# Fitting a minibinder to a strand edge on a putative transposase

An exposed strand edge poses a double chemical problem: a partner must satisfy its backbone hydrogen bonds while fitting the greasy and charged side chains around it. Here an 89-residue minibinder meets such a site on a putative transposase from Bacteroidota. All structures and binding effects are computed predictions, with no experimental measurements behind them.

Target: MNLNLRRKRKRRLPAREKESLSQPQEINNTWSMDFMSDSLVFGRKFRVLNVIDDYNREALAIEVDFSMSGERVKQILNEVIYSRRKPKKIRVDNGPEFISKALKQWAQKNEIELKYIQPGSPTQNAYIERFNRLFREDILDAYLFSDLHQVRELVWEWMDDYNESHPHKSLGGISPIAYLKKMKNNQTLNRQFQK

Starting binder: MSRKVRDGRNEVELGPDGRITRLLAPVGATSITLPDRAGNPVRVDLPEPDLSKPPVTVDADRVDPDDPADLAALGRAIAFFLAKKARRR

Modelled complex:
């Protein structure tokens, strides 16, 4: 055979079988977390760890520090779990902070699945990517900071405002907290008969 | 000898030589408010900086808040600093 048949492409899985980013059915099913980096006005670099609940896009933690070790990440996650409840899964990228032995061992000990983003599937972390973009637009790129205390004060105000007031089209145009309250009410009432 | 300034989400602290030593400012701010010696708010306009010129330092203790030329010089110095720092990466 003298034809060089080029493999055109692999057959696409049906969109439903491709792991799409679906909303979980309840809080504390799937969390997403990711890092951001920035610099203070005089040049010192810092890190931000963001943790959200994929259910209602609620910000669970926005932690700012000059460095974020695996131990520090574990401490942050333990604090969120203490106040909220552990998730079934935490979605992360393949960053070196998230592939550490310490984090993997911690997740196994707590019976939490670390769900790594599949290579070539960038939409798998779309909720936290949208969150990171909003946070960067509203805080990191919107201000010049000379110290971390300034960043943390703005973050605390922003996080409260985001959770209470920021509308999400995918949640029906309401905030993370309003959505959670609405869904709790629907669990006790049949909305189809209420109007 | 340092002078602290707050204006909503603005913080500017000047050292004795008039250089900015501490800062919180919105990127792209066109004005800030500084207290005068009596604590009254004074609006300082931040003009588009001319980065081709040398930086200007200002002795904040010598700024007369009733003198438009002093406020303009202060605004130029702050605007120059903010523009240099906004390209931090």
């Amino acid at each position: 055979m003298n034809l060089n048949l080029r493999r055109k492409r692999k057959r696409r899985l049906p969109a439903r079988e491709k792991e799409s980013l679906s909303q979980p059915q309840e809080i504390n099913n799937t969390w997403s977390m990711d890092f951001m980096s920035d610099s203070l006005v005089f040049g010192r670099k810092f890190r931000v760890l963001n943790v959200i609940d994929d259910y209602n896009r609620e910000a669970l933690a926005i932690e700012v520090d000059f460095s974020m070790s695996g131990e520090r990440v574990k401490q942050i996650l333990n604090e969120v779990i203490y106040s909220r409840r552990k998730p079934k899964k935490i979605r992360v990228d393949n960053g070196p902070e998230f592939i550490s032995k310490a984090l993997k061992q911690w997740a196994q000990k707590n019976e939490i699945e670390l769900k790594y983003i599949q290579p070539g599937s960038p939409t798998q972390n779309a909720y936290i990517e949208r969150f990171n973009r909003l946070f960067r637009e509203d805080i990191l790129d919107a201000y010049l900071f000379s110290d971390l205390h300034q960043v943390r004060e703005l973050v605390w105000e922003w996080m409260d405002d985001y959770n209470e007031s920021h509308p999400h089209k995918s949640l029906g145009g309401i905030s993370p907290i309003a959505y959670l309250k609405k869904m709790k009410n629907n669990q006790t009432l049949n909305r189809q008969f209420q109007k | 000898m340092s002078r602290k300034v707050r204006d909503g989400r603005n913080e500017v602290e000047l050292g004795p030589d008039g250089r900015i030593t501490r800062l919180l400012a919105p990127v792209g701010a066109t004005s800030i408010t500084l207290p005068d010696r009596a604590g009254n708010p004074v609006r300082v306009d931040l003009p588009e900086p001319d980065l081709s010129k040398p930086p200007v330092t200002v002795d904040a203790d010598r700024v007369d808040p009733d003198d438009p030329a002093d406020l303009a010089a202060l605004g130029r110095a702050i605007a120059f600093f903010l523009a240099k720092k906004a390209r931090r990466r």

The binder's second strand pairs with the target backbone from Ala142 to Ser146, and its helix lies over target Leu144. Each mutant is compared with the incumbent, the best design so far.

## Glu11Tyr

Q: Glu11, on the binder's first strand, hydrogen-bonds to target Gln150 and lies near target Glu153. Does Glu11Tyr compromise binding?

A: No, it is a predicted improvement and becomes the incumbent. Tyrosine keeps the hydrogen bond, the pose shifts, and binder Val5 meets target Tyr143. Relief of charge repulsion probably helps.

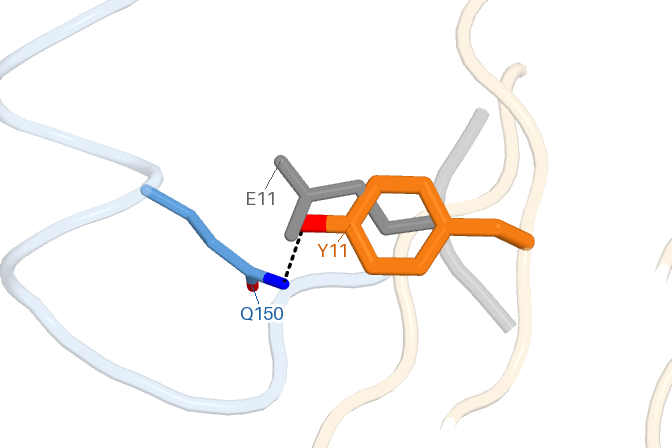
Glu11Tyr beside target Gln150, with the old side chain gray, the new one orange and target residues blue. These views use one predicted model apiece and draw its polar contacts as dashes; only those that persist from model to model count as bonds in the text.

## Lys4Ile

Q: Binder loop residue Lys4 grazes target Asp161. Would Lys4Ile be worth keeping?

A: No, predicted binding declines sharply. No reliable pose emerges. Lost charge attraction may contribute, though so slight a contact hardly explains the drop.

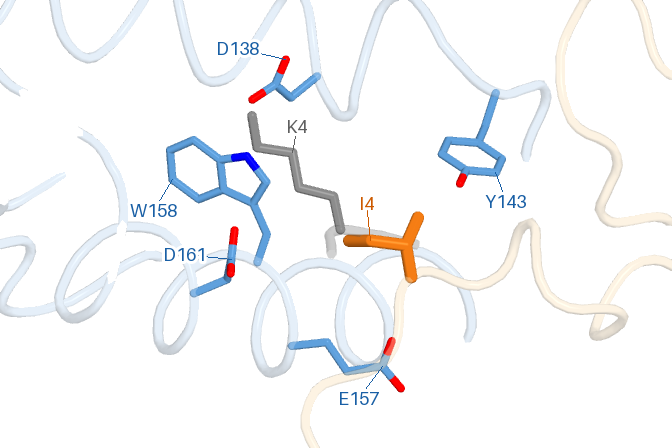
Lys4Ile with target Glu157, Trp158 and Asp161.

## Ile78Trp

Q: Ile78, in the binder's helix, brushes target Leu144. Is Ile78Trp neutral?

A: No, it is predicted to be very detrimental. The binder cannot be placed with confidence, perhaps because tryptophan is too bulky here.

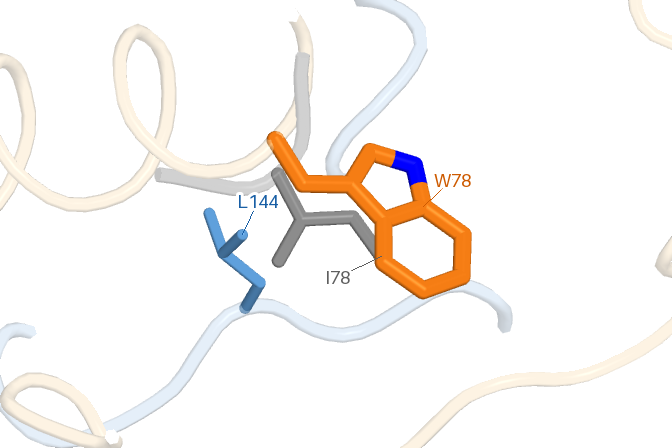
Ile78Trp overlaid on the incumbent's pose, beside target Leu144.

## Val27Phe

Q: Binder loop residue Val27 rests against target Ala142, and their backbones hydrogen-bond. Does binding go down after Val27Phe?

A: Yes, predicted binding falls steeply. The pose becomes uncertain, suggesting that a ring fits poorly where the strand pairing ends.

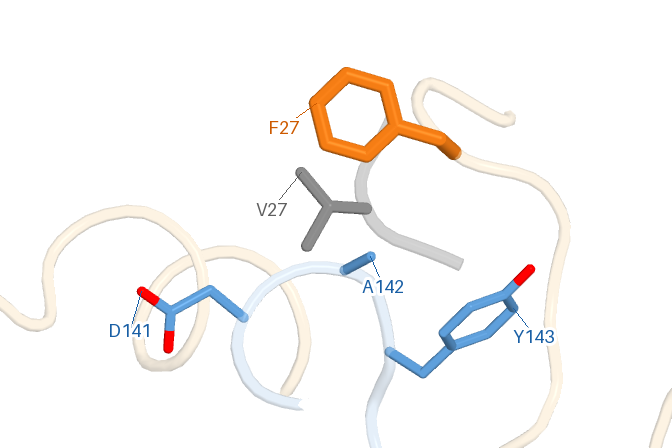
Val27Phe overlaid on the incumbent's pose, with target Asp141, Ala142 and Tyr143.

## Leu23Tyr

Q: Leu23, on the binder's pairing strand, touches target Leu144 while its backbone bonds to target Ser146 and Gln150. Is Leu23Tyr likely to gain or lose affinity?

A: It is expected to lose a great deal. No dependable arrangement is found; the larger side chain may disturb packing beside the paired strands.

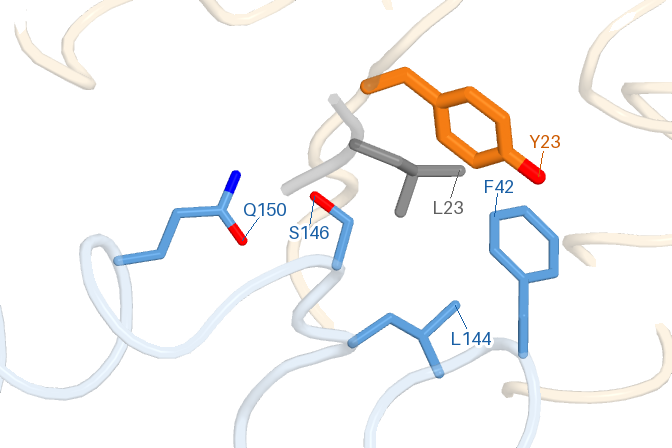
Leu23Tyr overlaid on the incumbent's pose, with target Phe42, Leu144, Ser146 and Gln150.

## Phe81Leu

Q: The binder's helical Phe81 leans on target Leu144. Would Phe81Leu strengthen binding?

A: Yes, modelled binding strengthens, and the change joins Tyr11 in the incumbent. Leucine retains the contact, and its smaller size may let the helix settle better. Contacts also rearrange elsewhere: binder Leu23 moves from target Leu144 to Val41, and binder Arg89 bonds to the backbone of target Glu137, while binder Val5 and Arg88 lose their partners.

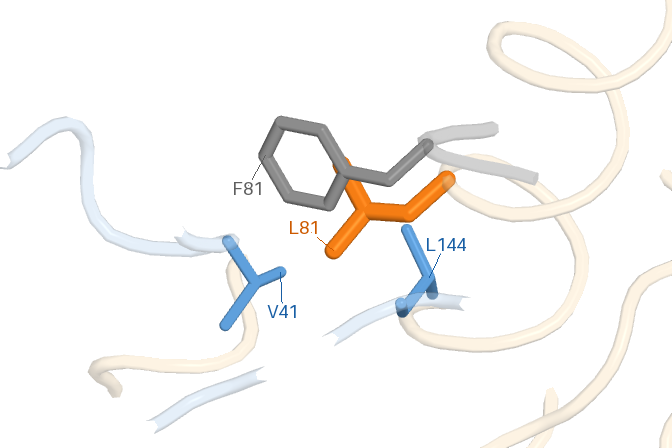
Phe81Leu with target Val41 and Leu144.

## Pro26Arg

Q: Pro26, on the binder's pairing strand, sits against target Tyr143. Does Pro26Arg compromise binding?

A: No, predicted binding improves, and this change is carried forward too. Arginine keeps the Tyr143 contact, and binder Leu23 returns from target Val41 to Leu144. With no new salt bridge, the gain may come from freeing the strand of proline's backbone constraint.

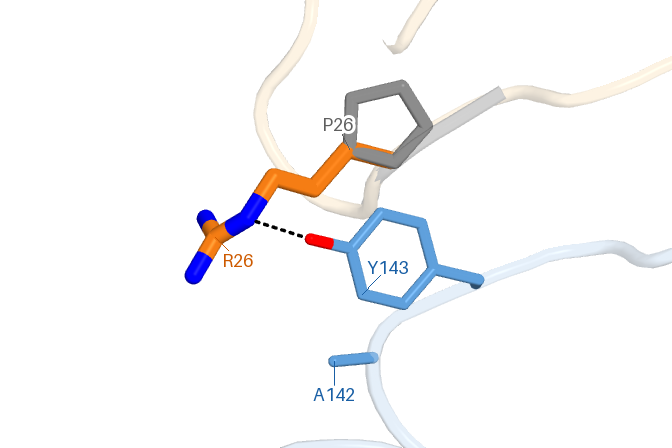
Pro26Arg with target Ala142 and Tyr143.

## Ile78Trp alongside Leu81 and Arg26

Q: Binder Ile78 still only skims target Leu144. Is Ile78Trp neutral in this updated incumbent?

A: No, computed binding suffers badly. Tryptophan makes no lasting target contact, binder Tyr11 and Leu24 lose target Gln150, and binder Leu23 loses target Leu144. The added bulk seems to unsettle the wider interface.

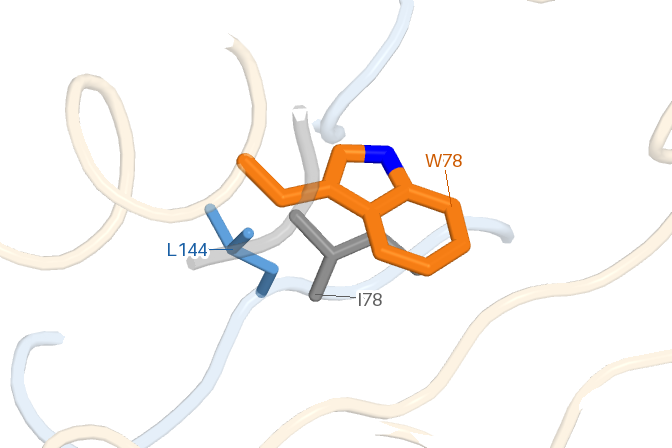
Ile78Trp beside target Leu144.

## Leu24Trp

Q: Leu24, on the binder's pairing strand, nestles among target Tyr143, Phe145 and Gln150. Does binding drop after Leu24Trp?

A: Yes, the predicted drop is large. Tryptophan reaches target Leu154 but gives up Phe145, and binder Tyr11 loses its hydrogen bond. The ring probably cannot sit where leucine does.

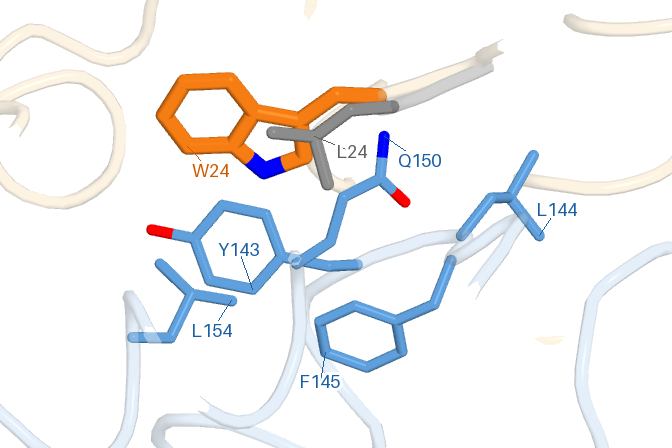
Leu24Trp with target Tyr143, Phe145, Gln150 and Leu154.

## Leu23Asp

Q: Binder Leu23 combines backbone pairing with side-chain contact to target Leu144. Is Leu23Asp likely to gain or lose affinity?

A: A heavy loss is predicted. There is no trustworthy pose, plausibly because a short, charged side chain is costly in greasy surroundings.

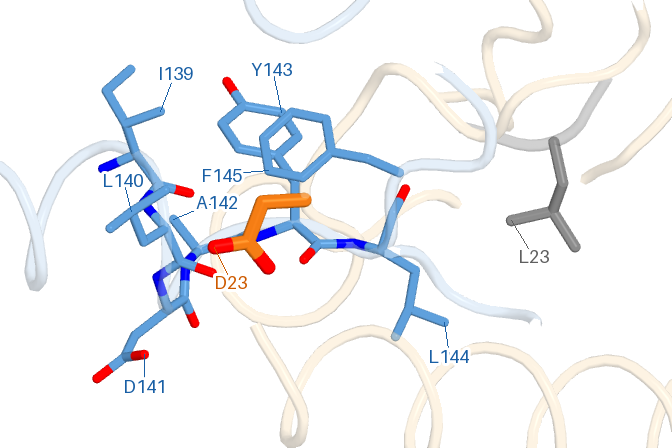
Leu23Asp overlaid on the incumbent's pose, with target Ile139 through Phe145.

## Leu23Lys

Q: If the binder carried Leu23Lys, replacing that same leucine beside target Leu144, would binding get stronger?

A: No, it is predicted to weaken greatly. The pose is again unresolved. Both charges fare badly, which suggests a need for nonpolar packing.

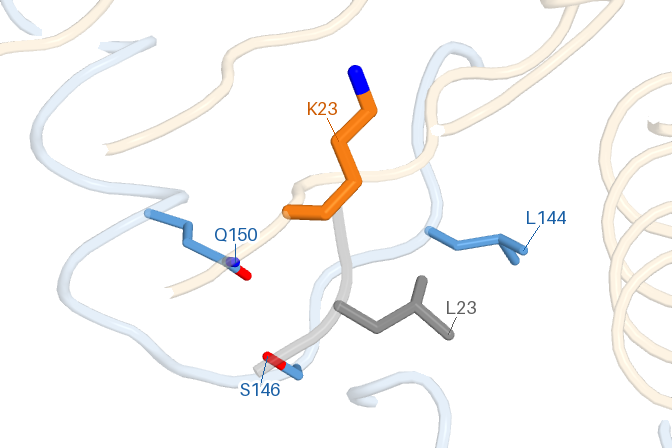
Leu23Lys overlaid on the incumbent's pose, with target Leu144, Ser146 and Gln150.

## Arg22Lys

Q: Arg22, on the binder's pairing strand, forms a salt bridge with target Asp147 and touches target Gln150. Does Arg22Lys compromise binding?

A: No, predicted binding roughly matches that of the incumbent, which keeps arginine. Lysine only grazes target Ser146, Asp147 and Gln150, so the salt bridge appears dispensable, at least while a positive charge remains.

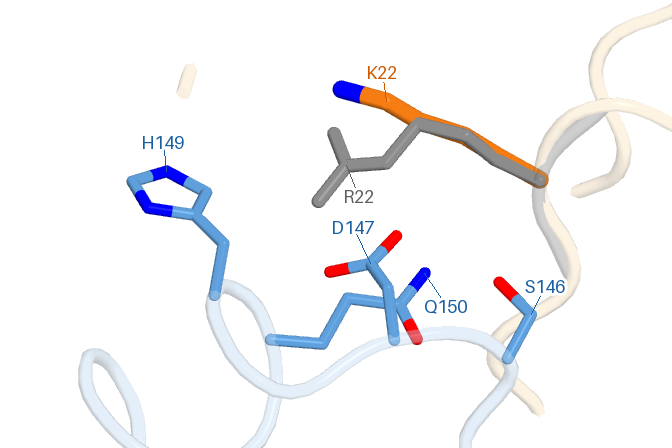
Arg22Lys with target Ser146, Asp147, His149 and Gln150.

## Leu81Tyr

Q: The binder's helical Leu81 rests on target Leu144. Would Leu81Tyr be worth adopting?

A: No, modelled binding declines. Tyrosine still touches Leu144, so contacts alone do not explain it. Since phenylalanine also trails leucine, an aromatic ring may fit less comfortably here.

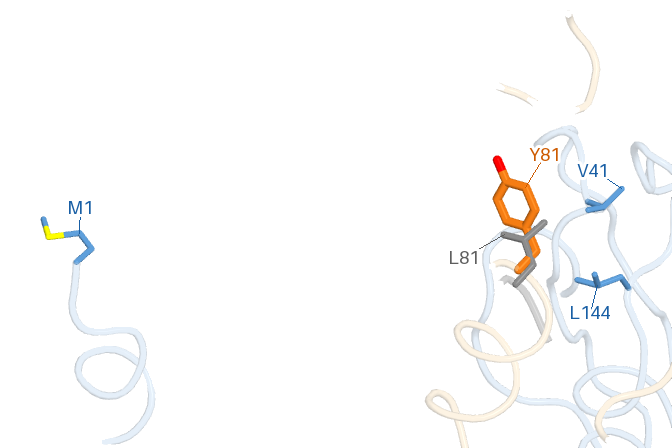
Leu81Tyr with target Met1, Val41 and Leu144.

## Leu23Tyr alongside Leu81 and Arg26

Q: Binder Leu23 lies against target Leu144 in this incumbent too. Is Leu23Tyr neutral here?

A: No, it is strongly detrimental to predicted binding. Tyrosine preserves the backbone bonds but trades Leu144 for target Val41, Phe42 and Ser146, while binder Ile20 loses Phe42. The ring apparently displaces more useful packing than it supplies.

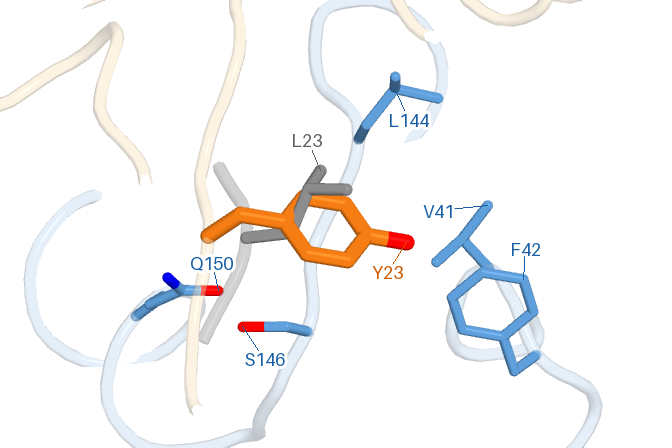
Leu23Tyr with target Val41, Phe42, Leu144 and Ser146.

## Leu23Gln

Q: Does binding go down when Leu23Gln replaces the binder leucine that touches target Leu144?

A: Yes, computed binding goes far down. Glutamine keeps the backbone bonds, touches target Val41 and hydrogen-bonds to the Leu144 backbone, but no longer packs against that residue. The extra bond seems a poor substitute for leucine's hydrophobic fit.

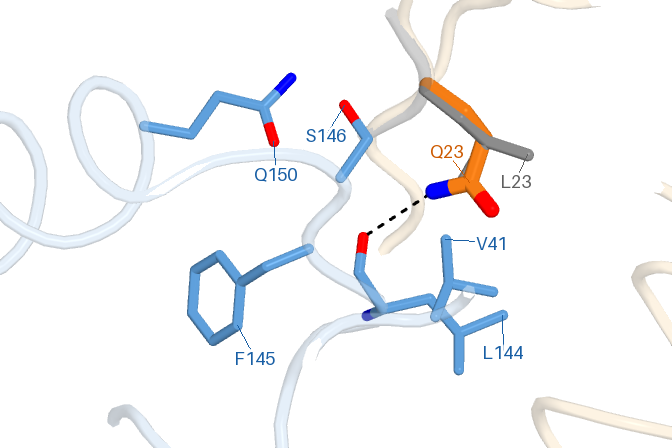
Leu23Gln with target Val41, Leu144, Ser146 and Gln150.

## Lys85Asn

Q: The binder's helical Lys85 hydrogen-bonds to the target backbone at Leu140 and Tyr143, and lies along target Asp141, Tyr143 and Leu144. Is Lys85Asn likely to gain or lose affinity?

A: It is expected to lose affinity. Asparagine bonds to the Asp141 backbone instead and packs only against Leu144, while binder Leu23 gains contact with target Val41. Asparagine probably lacks lysine's reach.

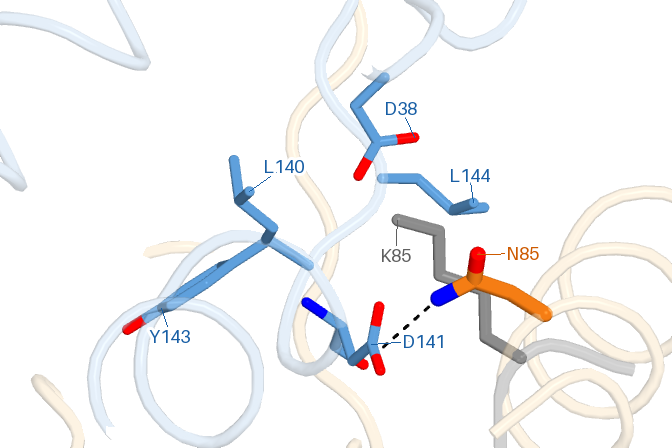
Lys85Asn with target Leu140, Asp141, Tyr143 and Leu144.

## Lys85Phe

Q: Binder Lys85 supplies both packing and hydrogen bonds to the target backbone. Would Lys85Phe make binding stronger?

A: No, predicted binding weakens. Phenylalanine still touches target Asp141, Tyr143 and Leu144, but its ring cannot donate those bonds, a likely cause. The pose shifts, adding contacts with target Asp38, Glu157 and Trp158 while binder Leu23 and Leu81 lose Leu144.

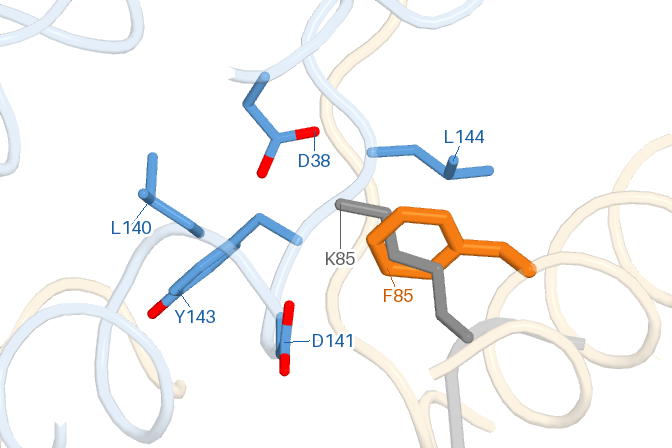
Lys85Phe with target Asp38, Leu140, Asp141, Tyr143 and Leu144.

## The design with Glu11Tyr, Pro26Arg and Phe81Leu

The best design overall carries these three changes and is predicted to bind far better than the start, with a confidently modelled interface.

Final binder: MSRKVRDGRNYVELGPDGRITRLLARVGATSITLPDRAGNPVRVDLPEPDLSKPPVTVDADRVDPDDPADLAALGRAIAFLLAKKARRR

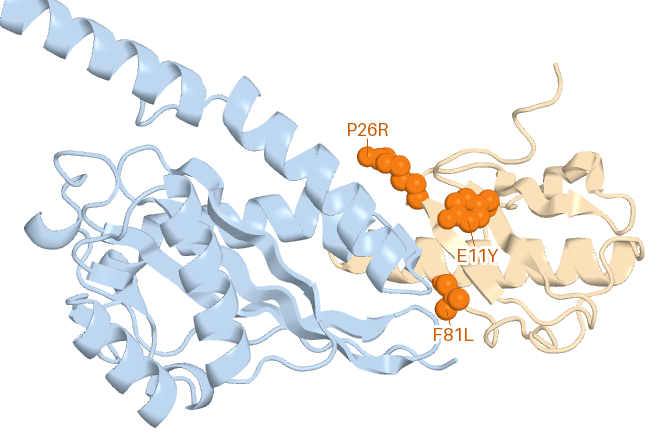
The final complex, with the target pale blue, the binder pale orange and the changed side chains as orange spheres.

The predictions favor a binder strand whose backbone at positions 23, 25 and 27 pairs with target Ser146, Leu144 and Ala142. Around it they favor moderately sized aliphatic side chains on the binder: Leu23 and Leu81 against target Leu144, Leu24 against target Tyr143 and Phe145, and Val27 against target Ala142.

Among the binder's polar positions, they favor lysine at 85, which both packs and reaches the target backbone, and uncharged tyrosine over glutamate at 11. Arginine does better than proline at 26, and either arginine or lysine serves at 22. The modelled losses argue against charged or polar side chains at 23, and against the aromatic replacements tried at 23, 24, 27, 78, 81 and 85. Binder Lys4 is also best retained, despite its faint contact.